The surface this antibody Fv covers is largely helical, with a run of glutamates beside nonpolar side chains and several basic residues around them. It belongs to a phage tail assembly protein from Bacillota.

Target sequence: MAYEQKKDTINGVDYTFQKVPPREWVKIRQRCKDKNGQALEEKLYDEILSHIVVTPKITMDDFEEVEDMEAVMEAAITFQCRRAETV

Starting design: VH: DVQLVESGGGLVQPGGSRKLSCAASGFTFSDYKMHWVRQAPEMGLEWVAYIFRSRGIAYYGDTVKGRFTISRDNPKNTLFLQMTSLRSEDTAMYYCARQLPTDFPVGRIMDYWGQGTSVTVSS VL: NIMLTQSPSSLAVSAGERVTMSCKSTQSLFNDLVDKNGLAWYQQKPGQSPKLLIYWASTRFSGVPDRFTGSGSGTDFTLTINSVQPEDLAVYYCHQTLDGTTFGGGTKLEIK

Computed backbone of the complex, before any changes:
Amino acid sequence: MAYEQKKDTINGVDYTFQKVPPREWVKIRQRCKDKNGQALEEKLYDEILSHIVVTPKITMDDFEEVEDMEAVMEAAITFQCRRAETV
Amino acid sequence: DVQLVESGGGLVQPGGSRKLSCAASGFTFSDYKMHWVRQAPEMGLEWVAYIFRSRGIAYYGDTVKGRFTISRDNPKNTLFLQMTSLRSEDTAMYYCARQLPTDFPVGRIMDYWGQGTSVTVSS
Amino acid sequence: NIMLTQSPSSLAVSAGERVTMSCKSTQSLFNDLVDKNGLAWYQQKPGQSPKLLIYWASTRFSGVPDRFTGSGSGTDFTLTINSVQPEDLAVYYCHQTLDGTTFGGGTKLEIK
Repeated sequence: MAYEQKKDTINGVDYTFQKVPPREWVKIRQRCKDKNGQALEEKLYDEILSHIVVTPKITMDDFEEVEDMEAVMEAAITFQCRRAETV
Repeated sequence: DVQLVESGGGLVQPGGSRKLSCAASGFTFSDYKMHWVRQAPEMGLEWVAYIFRSRGIAYYGDTVKGRFTISRDNPKNTLFLQMTSLRSEDTAMYYCARQLPTDFPVGRIMDYWGQGTSVTVSS
Repeated sequence: NIMLTQSPSSLAVSAGERVTMSCKSTQSLFNDLVDKNGLAWYQQKPGQSPKLLIYWASTRFSGVPDRFTGSGSGTDFTLTINSVQPEDLAVYYCHQTLDGTTFGGGTKLEIK
């Protein structure tokens, strides 16, 4: 299975991100919204760490600083939502 | 009122170094992510670098990666760009810019810009 | 990389006219997490630095006159100025804000 990956170093930690397939991404987005369609931020961040961040294996509780977690989320979301170049 | 004032530009020899400063006032500097953007004479805009609110988390454009370092001194309300190994294609007006806050960590929107400082790399 | 192409490169109109300019992206700028398009418009008057006009394709920044309207989605975006004023003489740049790395080449607006 050849999923697109990207490596990035954020605050001295080496991360590997992997794109989630379109169907799975739709499912993640749906289960991370409340009845009014508002994003459930904590649940979304858990899903991103579980499915998009391949290494290291971490949870939100493993971050010492909110801004380090925010940087990881920004990188993961940017990678997932950016369409790969096509011919 | 939000103000960003760049300084430290000037004429530099190829291969030389230069450190730019951006003095911020009129807002809580430490709450904002910051950018450097440059504009070569009669050219468009090129994003250069971006730094998170805390020290140490920074990103760079491919053309400057490895040569430029963005940093900040939050107690002094100052943003920096350390430039090394300068080339003629680095000749530009350099702007610092504040990132518009968003509720979610997406969107790199620059709401306020400084007036710029000029760097000329020439023999 | 995401490339942005602006057209026309320049145009001249009389005060009071309606102006439309285009920004086209090589990739969709729609971010399906926030359901918004990551595109901003900046105005740069002669001798000045850029100023934010529009972000998320259609949201006006604070203090921007309502004659400035952003529209479009996906890969095709438009900035419209209803009833151009003399002070609108500027170069207008689009900017993809998803990763923030790419600006368009600009559209120069002159007032006859």

Structures and outcomes alike come from computer prediction, with no experiment behind them. Numbering is sequential along each chain, rather than by an antibody scheme, and residues without a heavy-chain or light-chain label are the target's. Each candidate is compared with the parent, the best design so far.

Q: Heavy-chain aspartate 103, in CDR-H3, makes no steady target contact. What does mutating it to glutamate do?

A: The modelled interface improves, and this candidate becomes the parent. The longer acid finds no steady partner either, so contacts do not explain the gain.

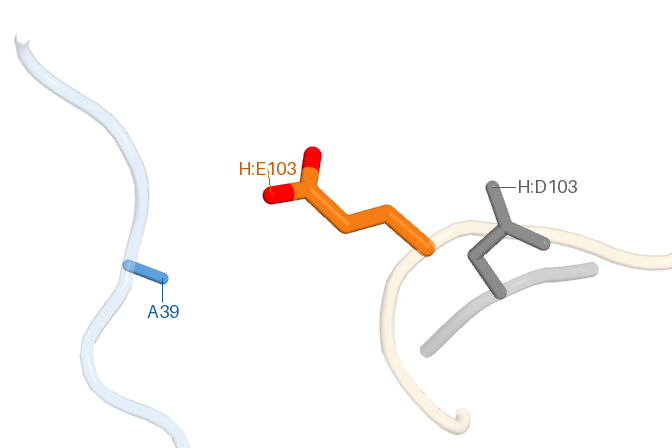
Heavy-chain aspartate 103 to glutamate near Ala39, with the old side chain gray, the new one orange and target residues blue. These views use one predicted model apiece and draw its polar contacts as dashes; a bond that most other predictions lack is treated as absent in the text.

Q: Heavy-chain proline 105, in the same loop, rests against Met73, Glu74 and Ile77. How does phenylalanine fare there?

A: Predicted stability is about the same, and the parent stays. The ring meets Tyr45, Glu70 and Met73, apparently trading one set of packing partners for a comparable one.

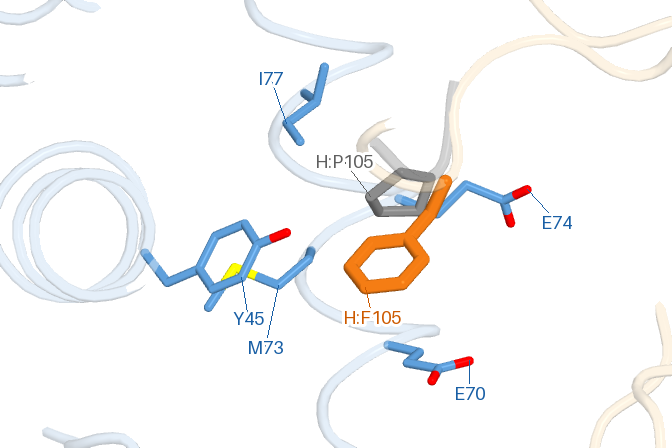
Heavy-chain proline 105 to phenylalanine, with Tyr45, Glu70, Met73 and Ile77.

Q: Heavy-chain phenylalanine 52, in CDR-H2, lies against Glu67, Glu70 and Ala71, while light-chain serine 28, in CDR-L1, grazes Arg83. What if they become leucine and lysine, respectively?

A: The pair is predicted to destabilize the complex greatly and is dropped. No reliable binding arrangement emerges. Losing a flat ring against the helix may matter, as may placing a positive charge near arginine.

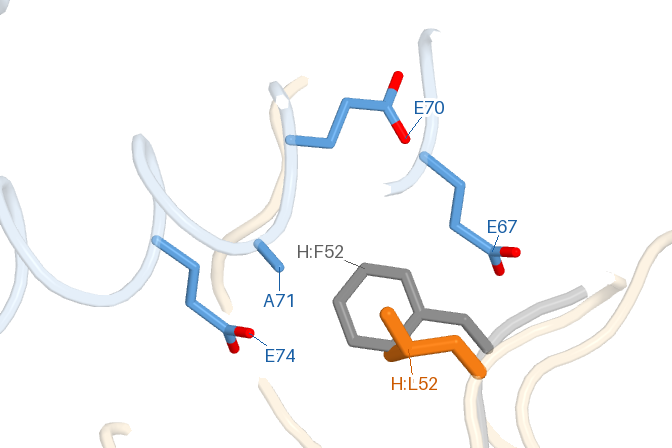
Heavy-chain phenylalanine 52 to leucine, with Glu67, Glu70 and Ala71.

Q: Suppose heavy-chain phenylalanine 52 to leucine comes instead with light-chain phenylalanine 30 to leucine, at a position that brushes Cys81. What follows?

A: The modelled interface deteriorates sharply, again with no dependable placement, so the parent stands. Suspicion falls on the shared heavy-chain mutation, though it is never tested alone.

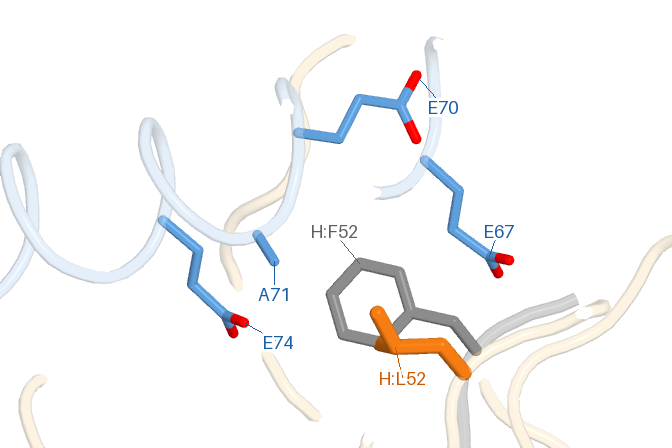
Heavy-chain phenylalanine 52 to leucine, with Glu67, Glu70, Ala71 and Glu74.

Q: Light-chain asparagine 31 sits against Cys81. What happens on mutating it to glycine?

A: This is predicted to destabilize the complex and is not kept. The Cys81 contact disappears, and a new salt bridge from light-chain Asp32 to Arg29 seemingly cannot compensate. Glycine may also loosen the loop.

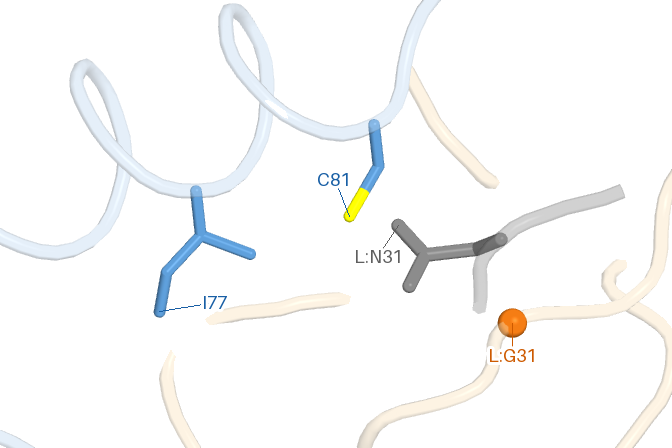
Light-chain asparagine 31 to glycine, with Ile77 and Cys81.

Q: What about heavy-chain proline 105 to threonine, at the spot facing Met73, Glu74 and Ile77?

A: The modelled interface deteriorates, leaving the parent in place. Threonine only skims Glu70 and Glu74, suggesting that a small polar group covers this patch less well than either ring.

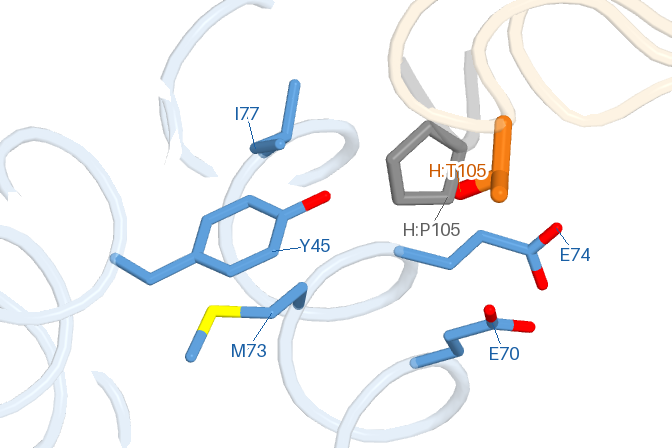
Heavy-chain proline 105 to threonine, with Glu70, Met73, Glu74 and Ile77.

Q: Heavy-chain phenylalanine 52 covers Glu67, Glu70 and Ala71, and light-chain phenylalanine 30 brushes Cys81. What if both become tyrosine?

A: The change is predicted to stabilize the complex, and both mutations pass into the new parent. Heavy-chain Tyr52 keeps the packing and adds a hydrogen bond to Glu74, although heavy-chain Lys33 loses its salt bridge there. Light-chain Tyr30 has no steady contact, while light-chain Leu33 now reaches Arg29. The hydrogen bond is a plausible cause, but neither mutation is isolated.

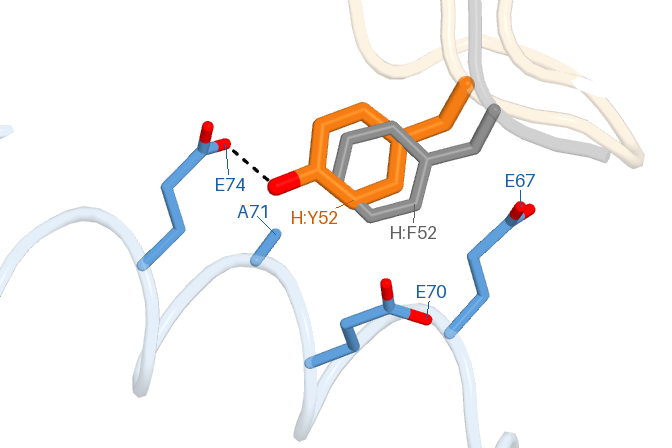
Heavy-chain phenylalanine 52 to tyrosine, with Glu67, Glu70, Ala71 and Glu74.

Q: Heavy-chain arginine 53 forms salt bridges with Glu67 and Glu70, heavy-chain arginine 55 lightly touches Asn11, Glu65 and Glu67, and heavy-chain phenylalanine 104 contacts Ala39, Glu41, Leu44 and Tyr45. What if both arginines become histidine and the phenylalanine becomes methionine?

A: A steep deterioration of the modelled interface rules this candidate out. Heavy-chain His53 scarcely reaches its glutamates, heavy-chain His55 has no steady partner, and the methionine retains only Glu41. Histidine, shorter and mostly neutral, probably suits this acidic surface poorly, though the lost packing could contribute.

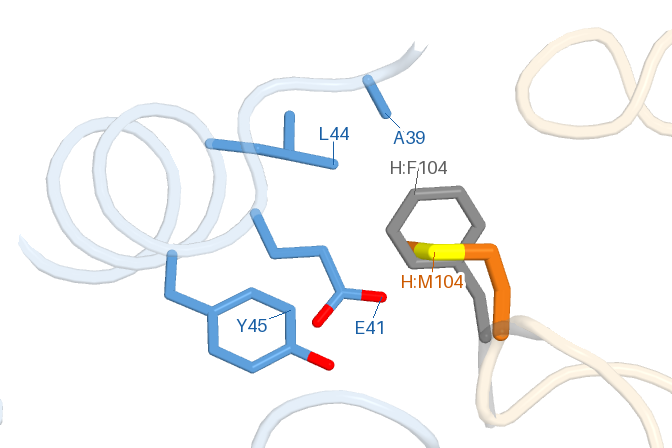
Heavy-chain phenylalanine 104 to methionine, with Ala39, Glu41, Leu44 and Tyr45.

Q: Heavy-chain arginine 53 pairs with Glu67 and Glu70, heavy-chain tyrosine 59 grazes Ile10 and Ala71, and light-chain aspartate 32 hydrogen-bonds to Trp25 and lies against Arg29. How do alanine, threonine and glycine fare in their respective places?

A: Together they are predicted to destabilize the complex severely, and none is kept. These positions retain only backbone hydrogen bonds to Glu67 and Arg29, and heavy-chain Lys33 loses Glu70. Stripping charged side chains from separate patches likely explains the drop.

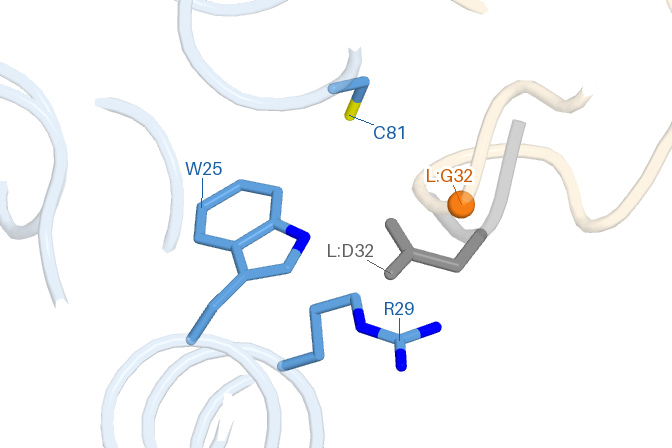
Light-chain aspartate 32 to glycine, with Trp25, Arg29 and Cys81.

Q: Light-chain leucine 33 nestles among Trp25, Arg29, Leu44 and Ile77. What does phenylalanine do there?

A: The modelled interface deteriorates, so leucine stays. The ring keeps all those partners but Arg29, while heavy-chain Phe104 loses Ala39 and Leu44. The extra bulk may crowd a site shared by both chains.

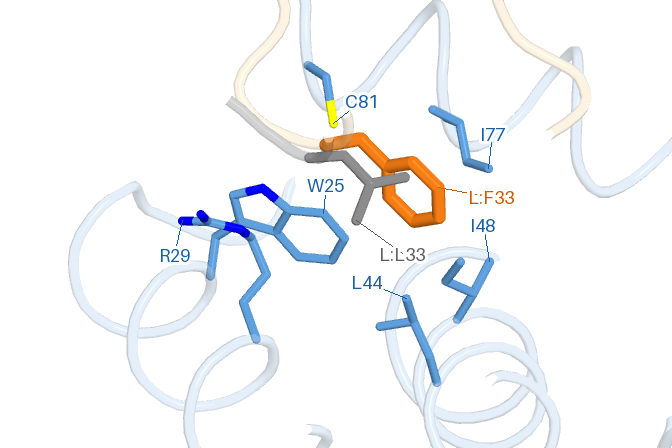
Light-chain leucine 33 to phenylalanine, with Trp25, Arg29, Leu44 and Ile77.

Q: Heavy-chain proline 105 now touches Glu70, Met73, Glu74 and Ile77. What comes of mutating it to glycine?

A: Strong destabilization is predicted, and the parent is retained. Glycine makes only a glancing contact with Glu74. It probably leaves the patch uncovered and the loop more mobile.

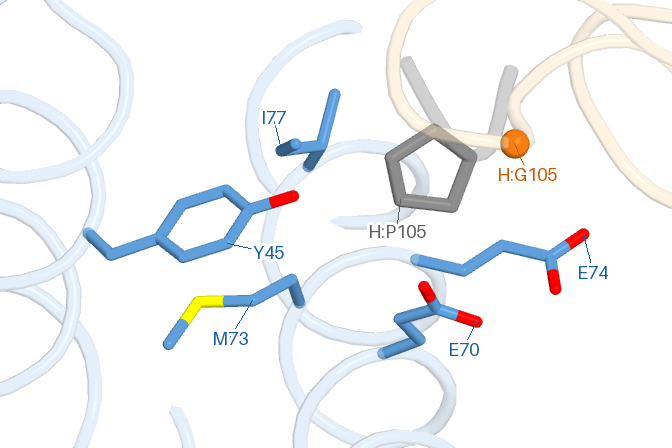
Heavy-chain proline 105 to glycine, with Glu70, Met73, Glu74 and Ile77.

Q: Light-chain leucine 98, in CDR-L3, just reaches Thr78. What is the effect of tyrosine?

A: It is predicted to destabilize the complex and is set aside. Tyrosine packs against Cys81 and Arg82 and hydrogen-bonds to their backbone, but light-chain Leu33 loses Trp25 and Arg29. The new contacts may come at the expense of more valuable ones.

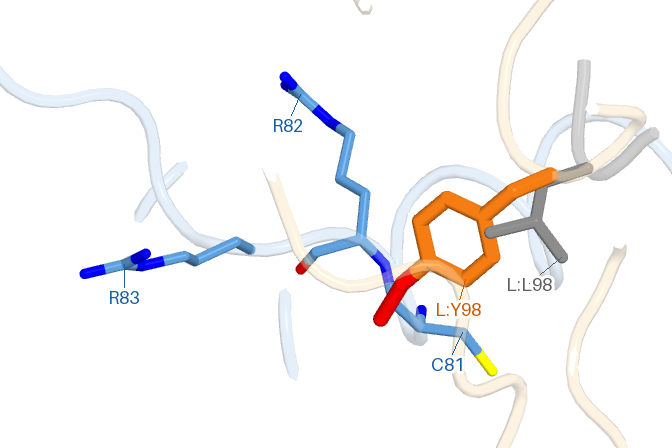
Light-chain leucine 98 to tyrosine, with Cys81, Arg82 and Arg83.

Q: Heavy-chain serine 54 hydrogen-bonds to Glu67, heavy-chain tyrosine 59 grazes Ile10 and Ala71, and light-chain aspartate 35 has no steady partner. What if they become arginine, aspartate and glutamate, respectively?

A: The modelled interface improves, and all three carry forward. Light-chain Glu35 forms a salt bridge with the target's Lys33. Heavy-chain Arg54 keeps only the backbone bond to Glu67, heavy-chain Asp59 has no steady contact, and heavy-chain Phe104 loses Glu41 and Tyr45. Better charge matching may be responsible, but no single mutation can be credited.

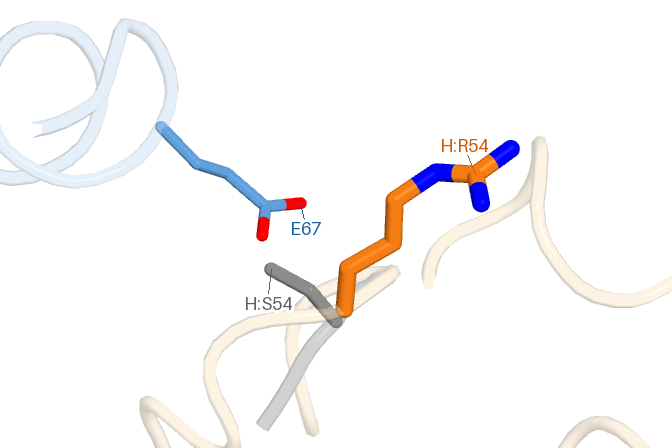
Heavy-chain serine 54 to arginine, with Glu67.

Q: Light-chain leucine 33 sits among Trp25, Arg29, Leu44 and Ile77, and light-chain leucine 98 now leans on Arg82. What about serine for the first and aspartate for the second?

A: The modelled interface deteriorates greatly, and both leucines stay. Serine makes only faint contacts, and aspartate finds no steady partner despite the nearby arginine. Lost nonpolar packing is the likely cost.

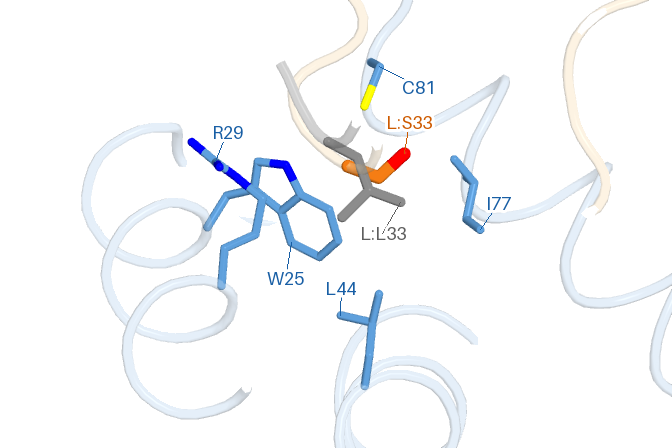
Light-chain leucine 33 to serine, with Trp25, Arg29, Leu44 and Ile77.

Q: Heavy-chain proline 105 covers Glu70, Met73 and Ile77, light-chain leucine 33 occupies the site beside Trp25, and light-chain aspartate 99 touches Thr78 and forms a salt bridge with Arg82. What if they become asparagine, glutamate and tyrosine, respectively?

A: This candidate is predicted to destabilize the complex drastically and is discarded. With no trustworthy structure, explanation is tentative: polar groups replace nonpolar packing, and a charge pair is removed.

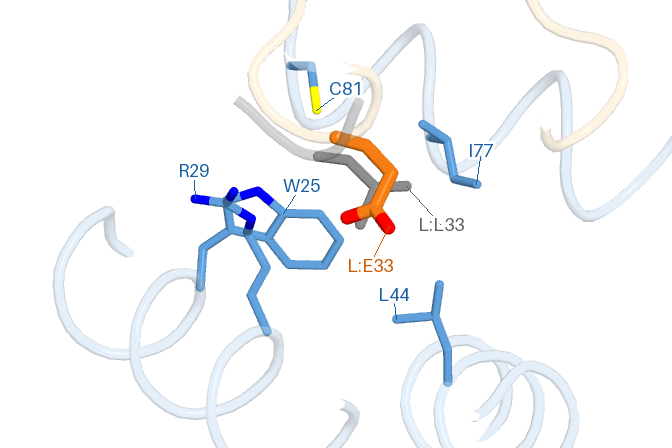
Light-chain leucine 33 to glutamate, with Trp25, Arg29, Leu44 and Ile77.

Q: Heavy-chain phenylalanine 104 now contacts Ala39 and Leu44. What does methionine do on its own?

A: The modelled interface holds roughly steady, and the parent stays. Methionine merely brushes Glu41 and Leu44, so the ring seems dispensable here. That points to the histidines in the earlier combination, although the parent has since changed.

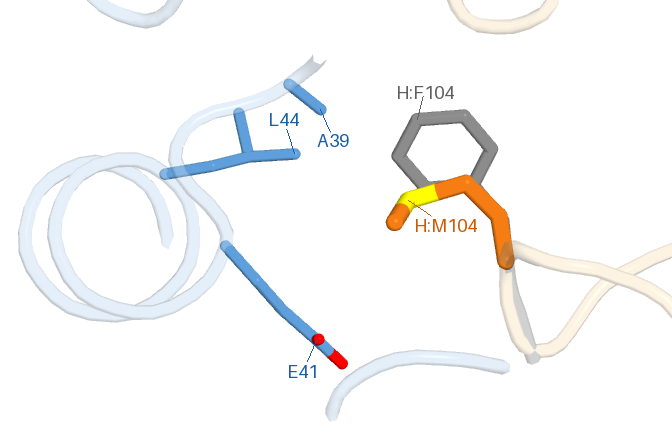
Heavy-chain phenylalanine 104 to methionine, with Ala39, Glu41 and Leu44.

The best design carries heavy-chain Tyr52, Arg54, Asp59 and Glu103 with light-chain Tyr30 and Glu35. Its predicted complex is much more favorable than the starting one, though modelled with only moderate confidence.

Final design: VH: DVQLVESGGGLVQPGGSRKLSCAASGFTFSDYKMHWVRQAPEMGLEWVAYIYRRRGIADYGDTVKGRFTISRDNPKNTLFLQMTSLRSEDTAMYYCARQLPTEFPVGRIMDYWGQGTSVTVSS VL: NIMLTQSPSSLAVSAGERVTMSCKSTQSLYNDLVEKNGLAWYQQKPGQSPKLLIYWASTRFSGVPDRFTGSGSGTDFTLTINSVQPEDLAVYYCHQTLDGTTFGGGTKLEIK

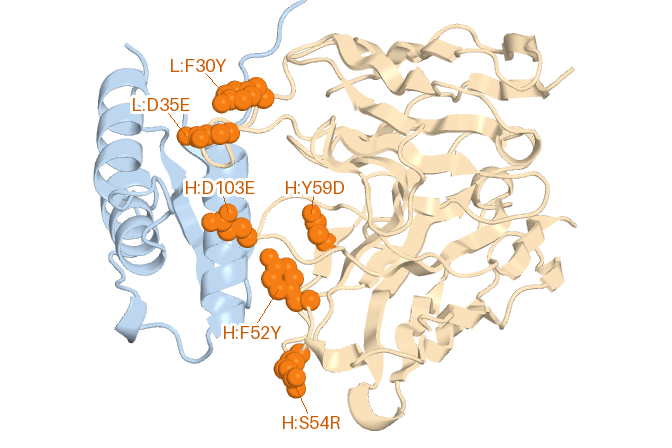
The whole final complex, with the target pale blue, the binder pale orange and side chains that differ from the start as orange spheres.

Along the acidic helix, the predictions favor an aromatic ring at heavy-chain 52, with tyrosine able to bond to Glu74, and arginine at heavy-chain 53 facing Glu67 and Glu70. Across the basic residues, they favor acids at light-chain 32, 35 and 99. These preferences rest on combined mutations and modelled contacts.

Single mutations speak more directly. The patch around Met73 prefers proline or phenylalanine at heavy-chain 105, the site beside Trp25 and Leu44 prefers leucine over phenylalanine at light-chain 33, and light-chain 31 does better with asparagine than glycine. Heavy-chain 103 favors glutamate for unexplained reasons, while heavy-chain 104 tolerates methionine. The predictions argue against small or polar replacements on the nonpolar patches, removal of paired charges, and the larger rings tried at light-chain 33 and 98, even when they bring new contacts.